Antibody Fv variants against a Halanaerobiaceae ferredoxin

The binder covers a surface of a Halanaerobiaceae ferredoxin made mostly of loops, where a nonpolar patch of cysteine, isoleucine, leucine and proline lies beside several acidic side chains. All structures and changes in binding described here come from computation, and none has been measured.

Target sequence: MANPEDKFPENVRGPFFVDEGCISCGLCMEKAPYNFTFTVGDKHAIVNKQPETEEEQEQCMEALKSCPVDAIGFQ

Starting Fv: VH: EVQLVESGGGLVQPGGSLRLSCAASGFTSDISLMHWVRQAPGKGLEWVASILSEVDMISYADSVKGRFTISADTSKNTAYLQMNSLRAEDTAVYYCARGDYEKKGNGLSYWGQGTLVTVSS VL: DIQMTQSPSSLSASVGDRVTITCRASQSVRRLFAWYQQKPGKAPKLLIYSASNLQSGVPSRFSGSRSGTDFTLTISSLQPEDFATYYCQQRPSGEQLMLTFGQGTKVEIK

The predicted pose of the binder on its target:
């Protein structure tokens, strides 16, 4: 389970976040392309926009469920 | 009923090839991060290779890079390790392993029983 | 490369003893740390994931902790079934699927 205490500082404020467990696989960007991106230097993923529509919300939840290392959380 | 079963091990001469299989069953999702980890007789665990087939992401240990190829067939829920140019130091029990991505964190919760590869001249 | 220094490489202990095993990572890793138990002829068994979380079905006498780049497995009161070899494992944060294992700690009966 992703830990809010270990979330990356580059995540925009809001309920979805990426924590330090990220392996930079890019799956979250495939599932929720409007809401996740890699940081400058492509070291890890972050949430760059919180979901604004029901579709984006469902996509972010799918990204959370699909993360192979459980690095995406919802608070 | 979750199970990982390795197969394909055996005795081979140096320079030879073997193909290992890791058949997965009982998992609720076919999407998986799969790992090969080996253990030489009397020695510790050594990571060999990993694949996340959904995004074609693959990594190898330096000791096997260029000689081993990991792949997966998601329709058969099976991962493979093609081992070429085998050396005596590749002698080991080869395990496949995966995490429990259903919220168990990033540890390797599932391991097969291993398949022995012996490279002897 | 990221390296793990696991210590001690072996130890002798009695039933009831408190046992502590330490792994040091060569560079900062986050919560991508796990501990495994292995008995002869068997596959490794996950004990601790994400540095301090107890895997389901593992007795509560096992605990894990982190201080900087030092990661510790503790067995609070050693039981006969705990004589085994223990491995730490890290998963590097970032771009790769790499795993790195410590060299192992064999826990033997005194």
């Amino acid at each position: 389970m992703a830990n809010p205490e270990d979330k990356f500082p580059e995540n925009v404020r809001g309920p979805f976040f990426v924590d330090e467990g990220c392996i930079s696989c890019g799956l979250c960007m495939e599932k929720a392309p409007y809401n996740f991106t890699f940081t400058v230097g492509d070291k890890h993923a972050i949430v760059n926009k919180q979901p604004e529509t029901e579709e984006e919300q469902e996509q972010c939840m799918e990204a959370l469920k699909s993360c192979p290392v459980d690095a995406i959380g919802f608070q | 009923e979750v199970q990982l079963v390795e197969s394909g091990g055996g005795l081979v001469q140096p320079g030879g090839s073997l193909r290992l299989s890791c058949a997965a069953s009982g998992f609720t999702s076919d999407i998986s991060l799969m790992h090969w980890v080996r253990q030489a007789p009397g020695k510790g665990l050594e990571w060999v290779a990993s694949i996340l087939s959904e995004v074609d992401m693959i990594s190898y240990a330096d000791s096997v890079k260029g000689r081993f190829t990991i792949s997966a067939d998601t329709s058969k829920n099976t991962a493979y390790l093609q081992m070429n140019s085998l050396r005596a130091e590749d002698t080991a029990v080869y395990y496949c392993a995966r995490g429990d991505y259903e919220k168990k964190g990033n540890g390797l919760s599932y391991w097969g029983q291993g398949t022995l590869v012996t490279v002897s001249s | 490369d990221i390296q793990m220094t696991q210590s001690p490489s072996s130890l002798s202990a009695s039933v009831g003893d408190r046992v502590t095993i330490t792994c040091r990572a060569s560079q900062s890793v986050r919560r991508l740390f796990a501990w495994y138990q292995q008995k002869p002829g068997k596959a490794p068994k996950l004990l601790i994931y994400s540095a301090s979380n107890l895997q389901s079905g593992v007795p509560s006498r096992f605990s894990g902790s982190r201080s900087g780049t030092d990661f510790t497995l503790t067995i609070s009161s050693l039981q006969p079934e705990d004589f085994a070899t223990y491995y730490c494992q890290q998963r590097p944060s970032g771009e790769q699927l790499m795993l790195t294992f410590g060299q192992g700690t064999k826990v033997e009966i005194k």

Numbering runs sequentially along each chain and follows no antibody convention. At the start, heavy-chain L52, E54, M57 and Y101 together cover target C25, L27 and P68. Light-chain R30 and R31 form salt bridges with target E20 and D6, respectively. Each variant is made from and compared with the reference, the best design so far, which is initially the starting Fv.

1. Carrying heavy-chain Y101L and G105S and light-chain R30L, the binder is predicted to attach about as firmly as the reference, which stays. Heavy-chain L101 loses the tyrosine's contact with target P68, while position 105 still only grazes target D70. Light-chain L30 rests against target E20 but cannot form a salt bridge. Neither lost interaction appears essential here.

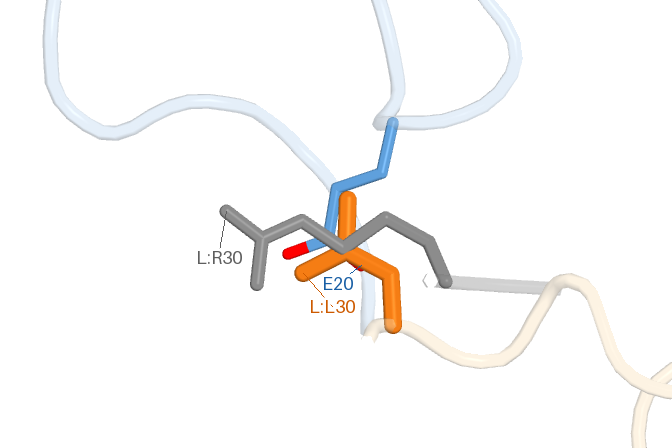
Light-chain R30L beside target E20, with the old side chain gray, the new one orange and the target blue. Throughout, dashed lines are the polar contacts of just the one model drawn; some don't hold up in repeat predictions, and the text doesn't count them.

2. Under heavy-chain V55I and light-chain R30L and L32F, the interface is expected to become neither stronger nor weaker. The pose shifts, heavy-chain I55 meets target C25 more fully, and light-chain F32 reaches target E20 as well as G21. The added packing may offset the salt bridge lost at light-chain position 30. The reference is unchanged.

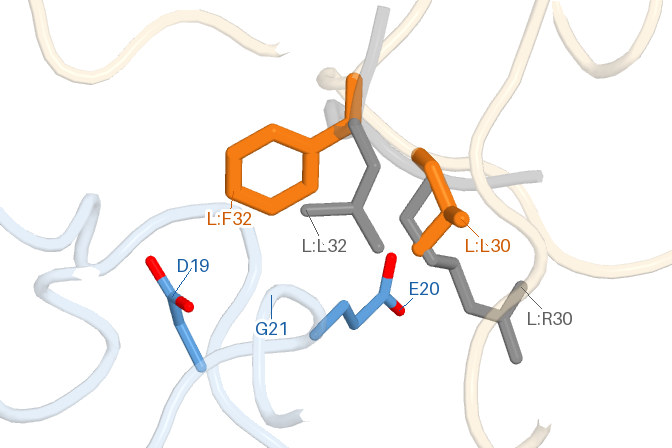
Light-chain R30L and L32F with target D19, E20 and G21.

3. Following heavy-chain L52F and E54V and light-chain E95N, the target is predicted to be bound about as well as by the reference. Heavy-chain F52 adds target L27 to its contacts, V54 stays against that leucine, and light-chain N95 remains peripheral. Contacts also appear elsewhere with target C25, V69 and D70. It is unclear why these additions bring no gain, and the mutations are not kept.

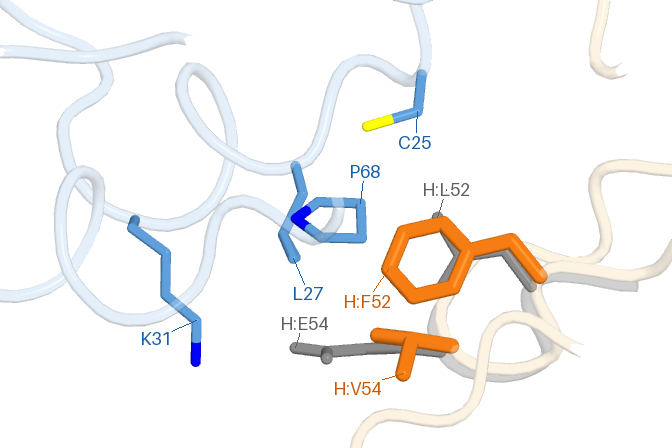
Heavy-chain L52F and E54V with target C25, L27, K31 and P68.

4. The modeled complex suggests that heavy-chain E54R with light-chain R31H leaves binding about the same, so the reference stays. Heavy-chain R54 leaves target L27, and light-chain H31 gives up the salt bridge to target D6. In the shifted pose, light-chain R30 also parts from target E20. The contacts do not explain why these losses are tolerated.

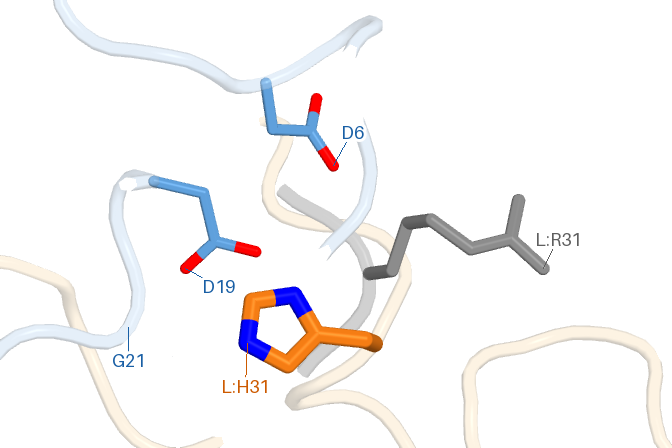
Light-chain R31H near target D6, D19 and G21, with the old binder laid onto the new pose.

5. The binder is changed by heavy-chain E54Y and light-chain R31K, and the predicted result is impaired binding. The old residues contact target L27 and D6, respectively, but the variant cannot be placed reliably on the target. Its contacts are therefore unknown, and neither mutation can be singled out. Both are dropped.

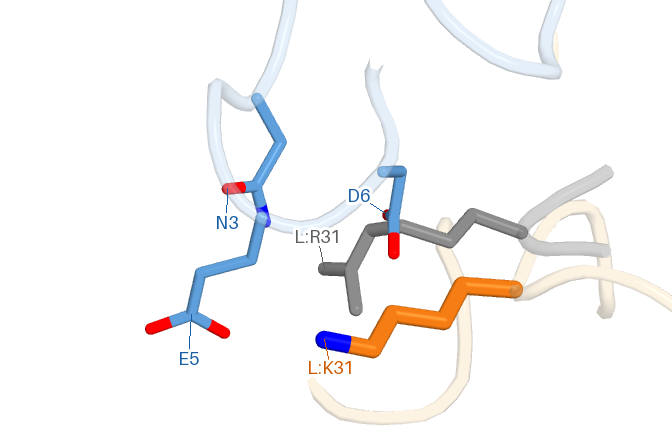
Light-chain R31K with target N3, E5 and D6.

6. Carrying light-chain R30K alone, the binder is expected to attach with about equal firmness. The lysine pairs with target D6 instead of E20, while light-chain R31 moves from target D6 to D19 and M1. The acidic patch seems to offer interchangeable partners for positive charges. The reference stays.

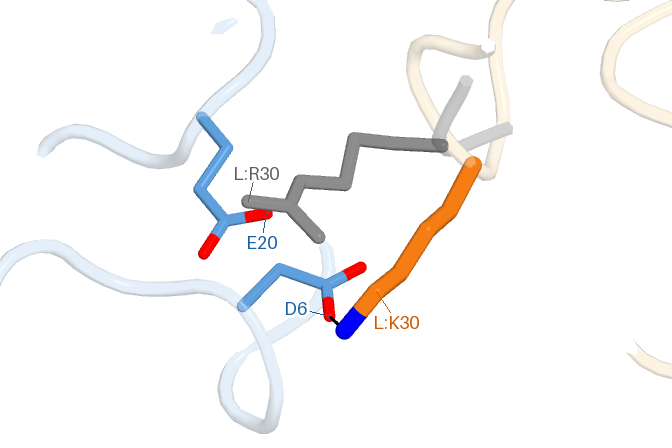
Light-chain R30K near target D6 and E20, with the old binder superposed on the new pose.

7. Under light-chain Q96G, the interface is predicted to become stronger. Both glutamine and glycine only brush target I23, but the pose shifts. Heavy-chain V55 settles against target C25, and light-chain R31 gains target A2 and a salt bridge to D19. Meanwhile heavy-chain Y101 leaves target P68, and light-chain R30 leaves target E20. Glycine permits backbone angles that other residues disfavor, so it may let CDR-L3 seat the Fv better. This variant becomes the reference.

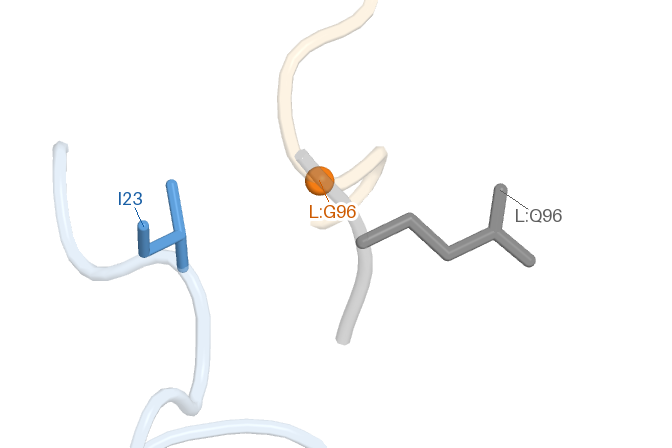
Light-chain Q96G beside target I23.

8. Following heavy-chain L52P and light-chain R30T, the target is predicted to be bound far worse than by the reference. Beforehand, heavy-chain L52 lies against target P68, while light-chain R30 only skims target N3 and D6. The variant has no dependable binding geometry. Proline may distort CDR-H2, though its effect is not isolated. Neither mutation is kept.

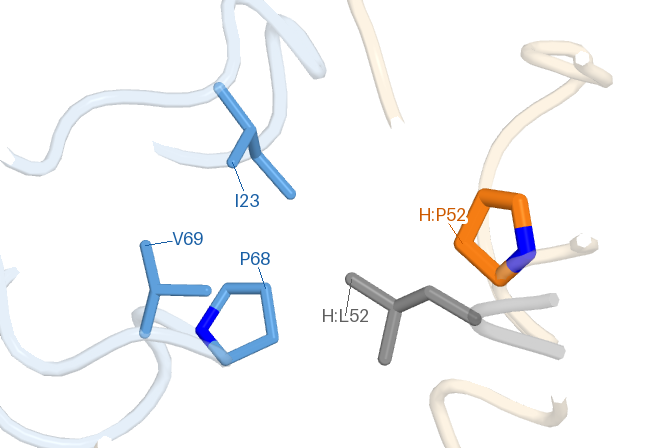
Heavy-chain L52P with target I23, P68 and V69.

9. The modeled complex suggests that heavy-chain V55W with light-chain R31N and G96V greatly loosens binding. In the reference, heavy-chain V55 sits against target C25 and L27, and light-chain R31 pairs with target D19 and hydrogen-bonds to the backbone of target V69 and D70. The variant's placement is too uncertain to assign contacts. Tryptophan's bulk, the lost charge and the loss of glycine's flexibility are all plausible causes. The reference stays.

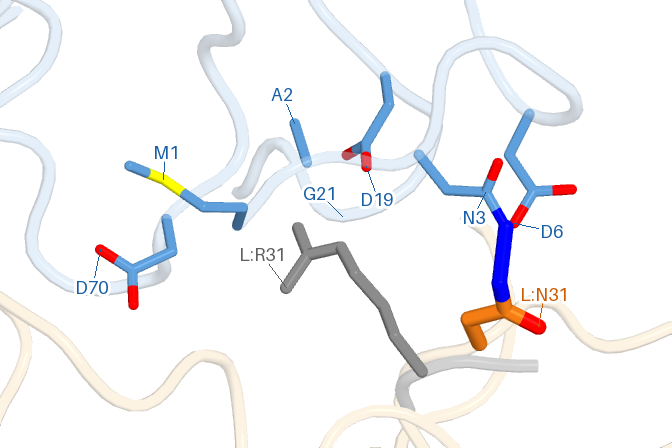
Light-chain R31N with target residues including A2, D6, D19 and D70.

10. The binder is changed by heavy-chain L33I and light-chain E95P, and predicted binding is enhanced. Neither old residue holds a lasting contact. Light-chain P95 now lies against target S24 and K43, and heavy-chain I33 lightly touches target I23, P68 and V69. Heavy-chain I31 and L52 gain target L27 and C25, respectively, although light-chain L97 leaves target I23 and heavy-chain E54 nears the like charge of target E30. Better nonpolar fit and a stiffer CDR-L3 may both contribute. The pair enters the reference.

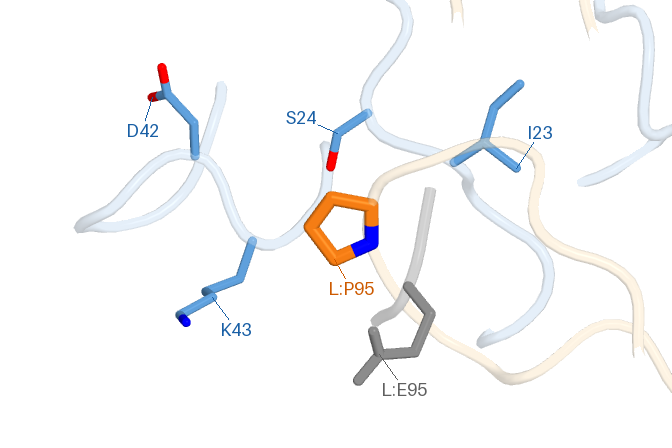
Light-chain E95P near target I23, S24, D42 and K43, with the old binder laid onto the new pose.

11. Carrying heavy-chain K103S and light-chain R30L and S93R, the binder is predicted to attach more firmly. Light-chain R93 replaces a hydrogen bond to the backbone of target E20 with a salt bridge to its side chain. Light-chain L30 contacts target D6 and E20, where the arginine had no stable partner. Heavy-chain S103 releases target D70, while heavy-chain K104 gains target P68 and a hydrogen bond to the C67 backbone. The charges may now be better placed, but no single mutation can take the credit. All three are carried forward.

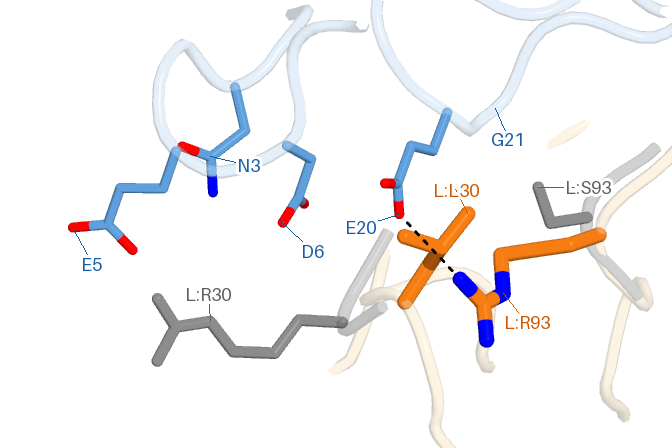
Light-chain R30L and S93R with target N3, E5, D6, E20 and G21.

12. Under heavy-chain I33M and M57N and light-chain R93K, the interface is expected to become much weaker. Heavy-chain M33 keeps target P68, and light-chain K93 keeps the salt bridge to target E20. Heavy-chain N57 retains target C25 but loses I23, which light-chain L97 picks up, and light-chain P95 leaves target S24. A short polar asparagine may suit this nonpolar patch poorly, though these modest changes do not fully explain so large a drop. The reference stays.

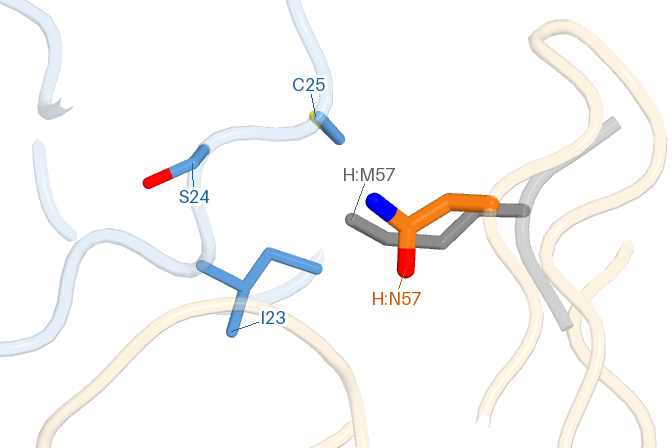
Heavy-chain M57N with target I23, S24 and C25.

13. Following heavy-chain K104R and G105L, the target is predicted to be bound far worse than by the reference. The arginine reproduces the lysine's interactions, including hydrogen bonds to the backbone of target K65 and C67 and a salt bridge to D70. The leucine keeps glycine's backbone hydrogen bond with target P68 and adds contact with V69. The contacts thus leave the loss unexplained, although strain from larger residues in a close-fitting loop is possible. Both mutations are dropped.

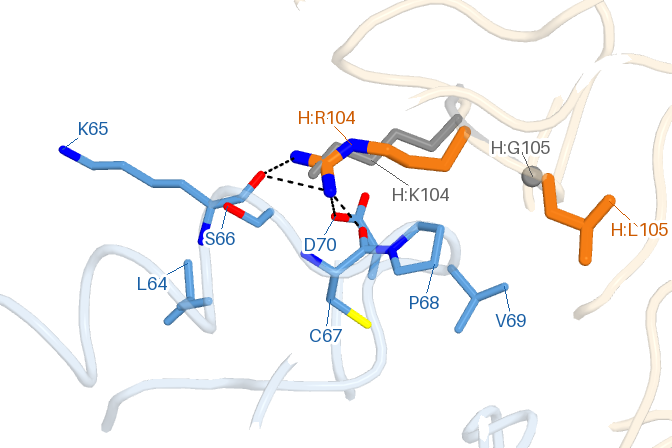
Heavy-chain K104R and G105L along target L64 through D70.

14. The modeled complex suggests that heavy-chain G105A alone loosens binding, so it is not kept. Like leucine, alanine preserves the backbone hydrogen bond with target P68 and adds contact with V69. Since even a methyl group carries a cost, this arrangement of CDR-H3 may favor glycine's backbone freedom. The serine tolerated in variant 1 sits in a loop that lacks this hydrogen bond.

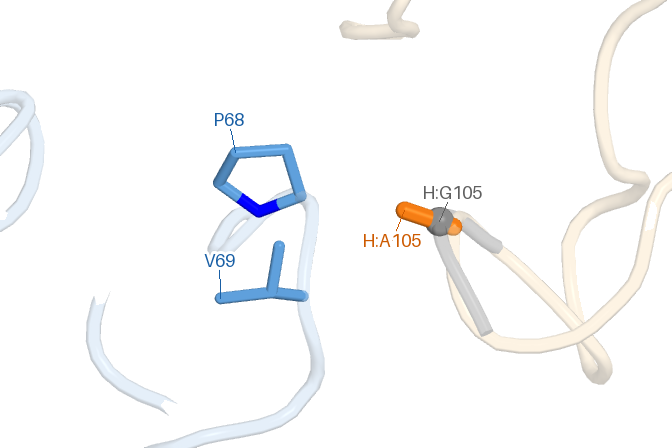
Heavy-chain G105A beside target P68 and V69.

15. The binder is changed by heavy-chain G105A and N106S and light-chain L97V, with no net effect predicted for binding. Heavy-chain positions 105 and 106 lose their hydrogen bonds to the backbone of target P68 and V69, while light-chain V97 meets target I23 more fully than leucine does. The two added mutations appear to offset alanine's cost, perhaps by relaxing the loop or by adding packing. The reference is unchanged.

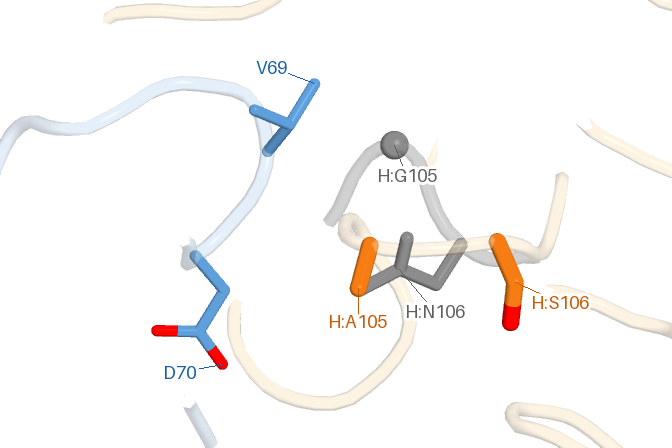
Heavy-chain G105A and N106S near target V69 and D70, with the old binder superposed on the new pose.

16. Carrying light-chain R31Y, the binder is expected to attach about as firmly as the reference, which stays. Salt bridges to target E5 and D6 give way to contact with target N3 and D19 and a hydrogen bond to D19. A large polar aromatic can apparently stand in for the charge here.

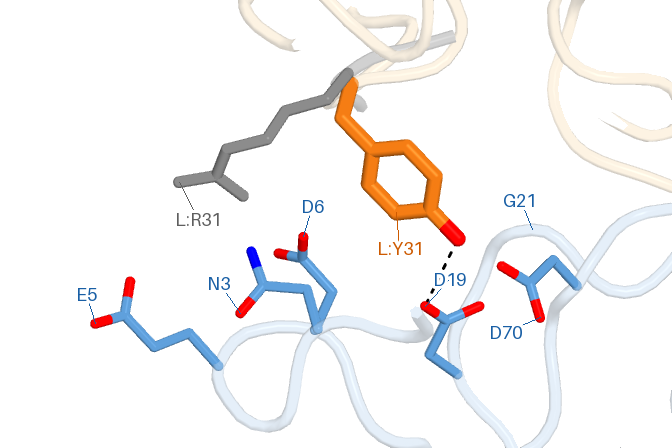
Light-chain R31Y with target residues including N3, E5, D6 and D19.

17. Under heavy-chain I31V and light-chain V29I, the interface is predicted to become neither stronger nor weaker. Heavy-chain V31 keeps target L27 and adds P68, while light-chain position 29 has no lasting contact either way. Heavy-chain K104 loses its salt bridge to target D70, which may cancel the added packing. Neither mutation is kept.

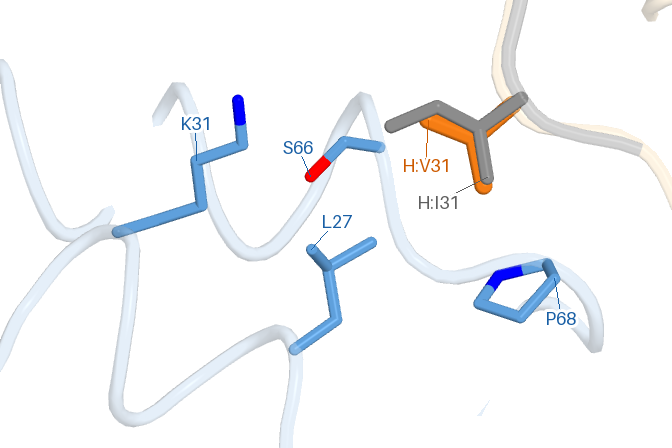
Heavy-chain I31V with target L27, K31, S66 and P68.

The best design overall is variant 11, which is predicted to bind far better than the start and has a confidently modeled interface. It carries heavy-chain L33I and K103S and light-chain R30L, S93R, E95P and Q96G.

Final Fv: VH: EVQLVESGGGLVQPGGSLRLSCAASGFTSDISIMHWVRQAPGKGLEWVASILSEVDMISYADSVKGRFTISADTSKNTAYLQMNSLRAEDTAVYYCARGDYESKGNGLSYWGQGTLVTVSS VL: DIQMTQSPSSLSASVGDRVTITCRASQSVLRLFAWYQQKPGKAPKLLIYSASNLQSGVPSRFSGSRSGTDFTLTISSLQPEDFATYYCQQRPRGPGLMLTFGQGTKVEIK

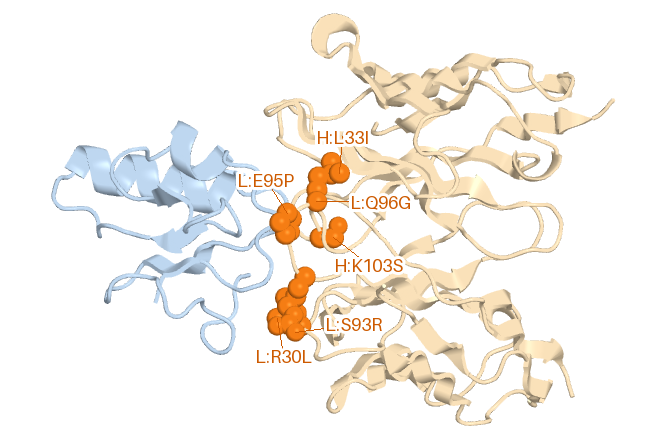
The whole final complex, with the target pale blue, the binder pale orange and side chains that differ from the start as orange spheres.

The predictions favor medium-sized nonpolar side chains over target I23, C25, L27 and P68, supplied by heavy-chain I31, I33, L52, V55 and M57. Beside them, heavy-chain K104, G105 and N106 hydrogen-bond to the target backbone between K65 and V69, and the lysine also pairs with target D70. Glycine is preferred at heavy-chain position 105 while the loop holds this arrangement.

On the light chain, the favored CDR-L3 has G96 bonding to the backbone of target I23, P95 against target S24, R91 bonding to the backbone of target G21, and R93 pairing with target E20. Leucine serves at light-chain position 30, and position 31 accepts arginine or tyrosine against the acidic patch.

The clearest thing to avoid is adding a side chain at heavy-chain position 105 in the otherwise unchanged final loop. The predictions also disfavor combinations that put proline at heavy-chain 52, tryptophan at 55 or asparagine at 57, or valine at light-chain 96, although none of these is tested alone. Added contacts do not by themselves signal better predicted binding on this surface, where the fit of the loops appears to matter as much.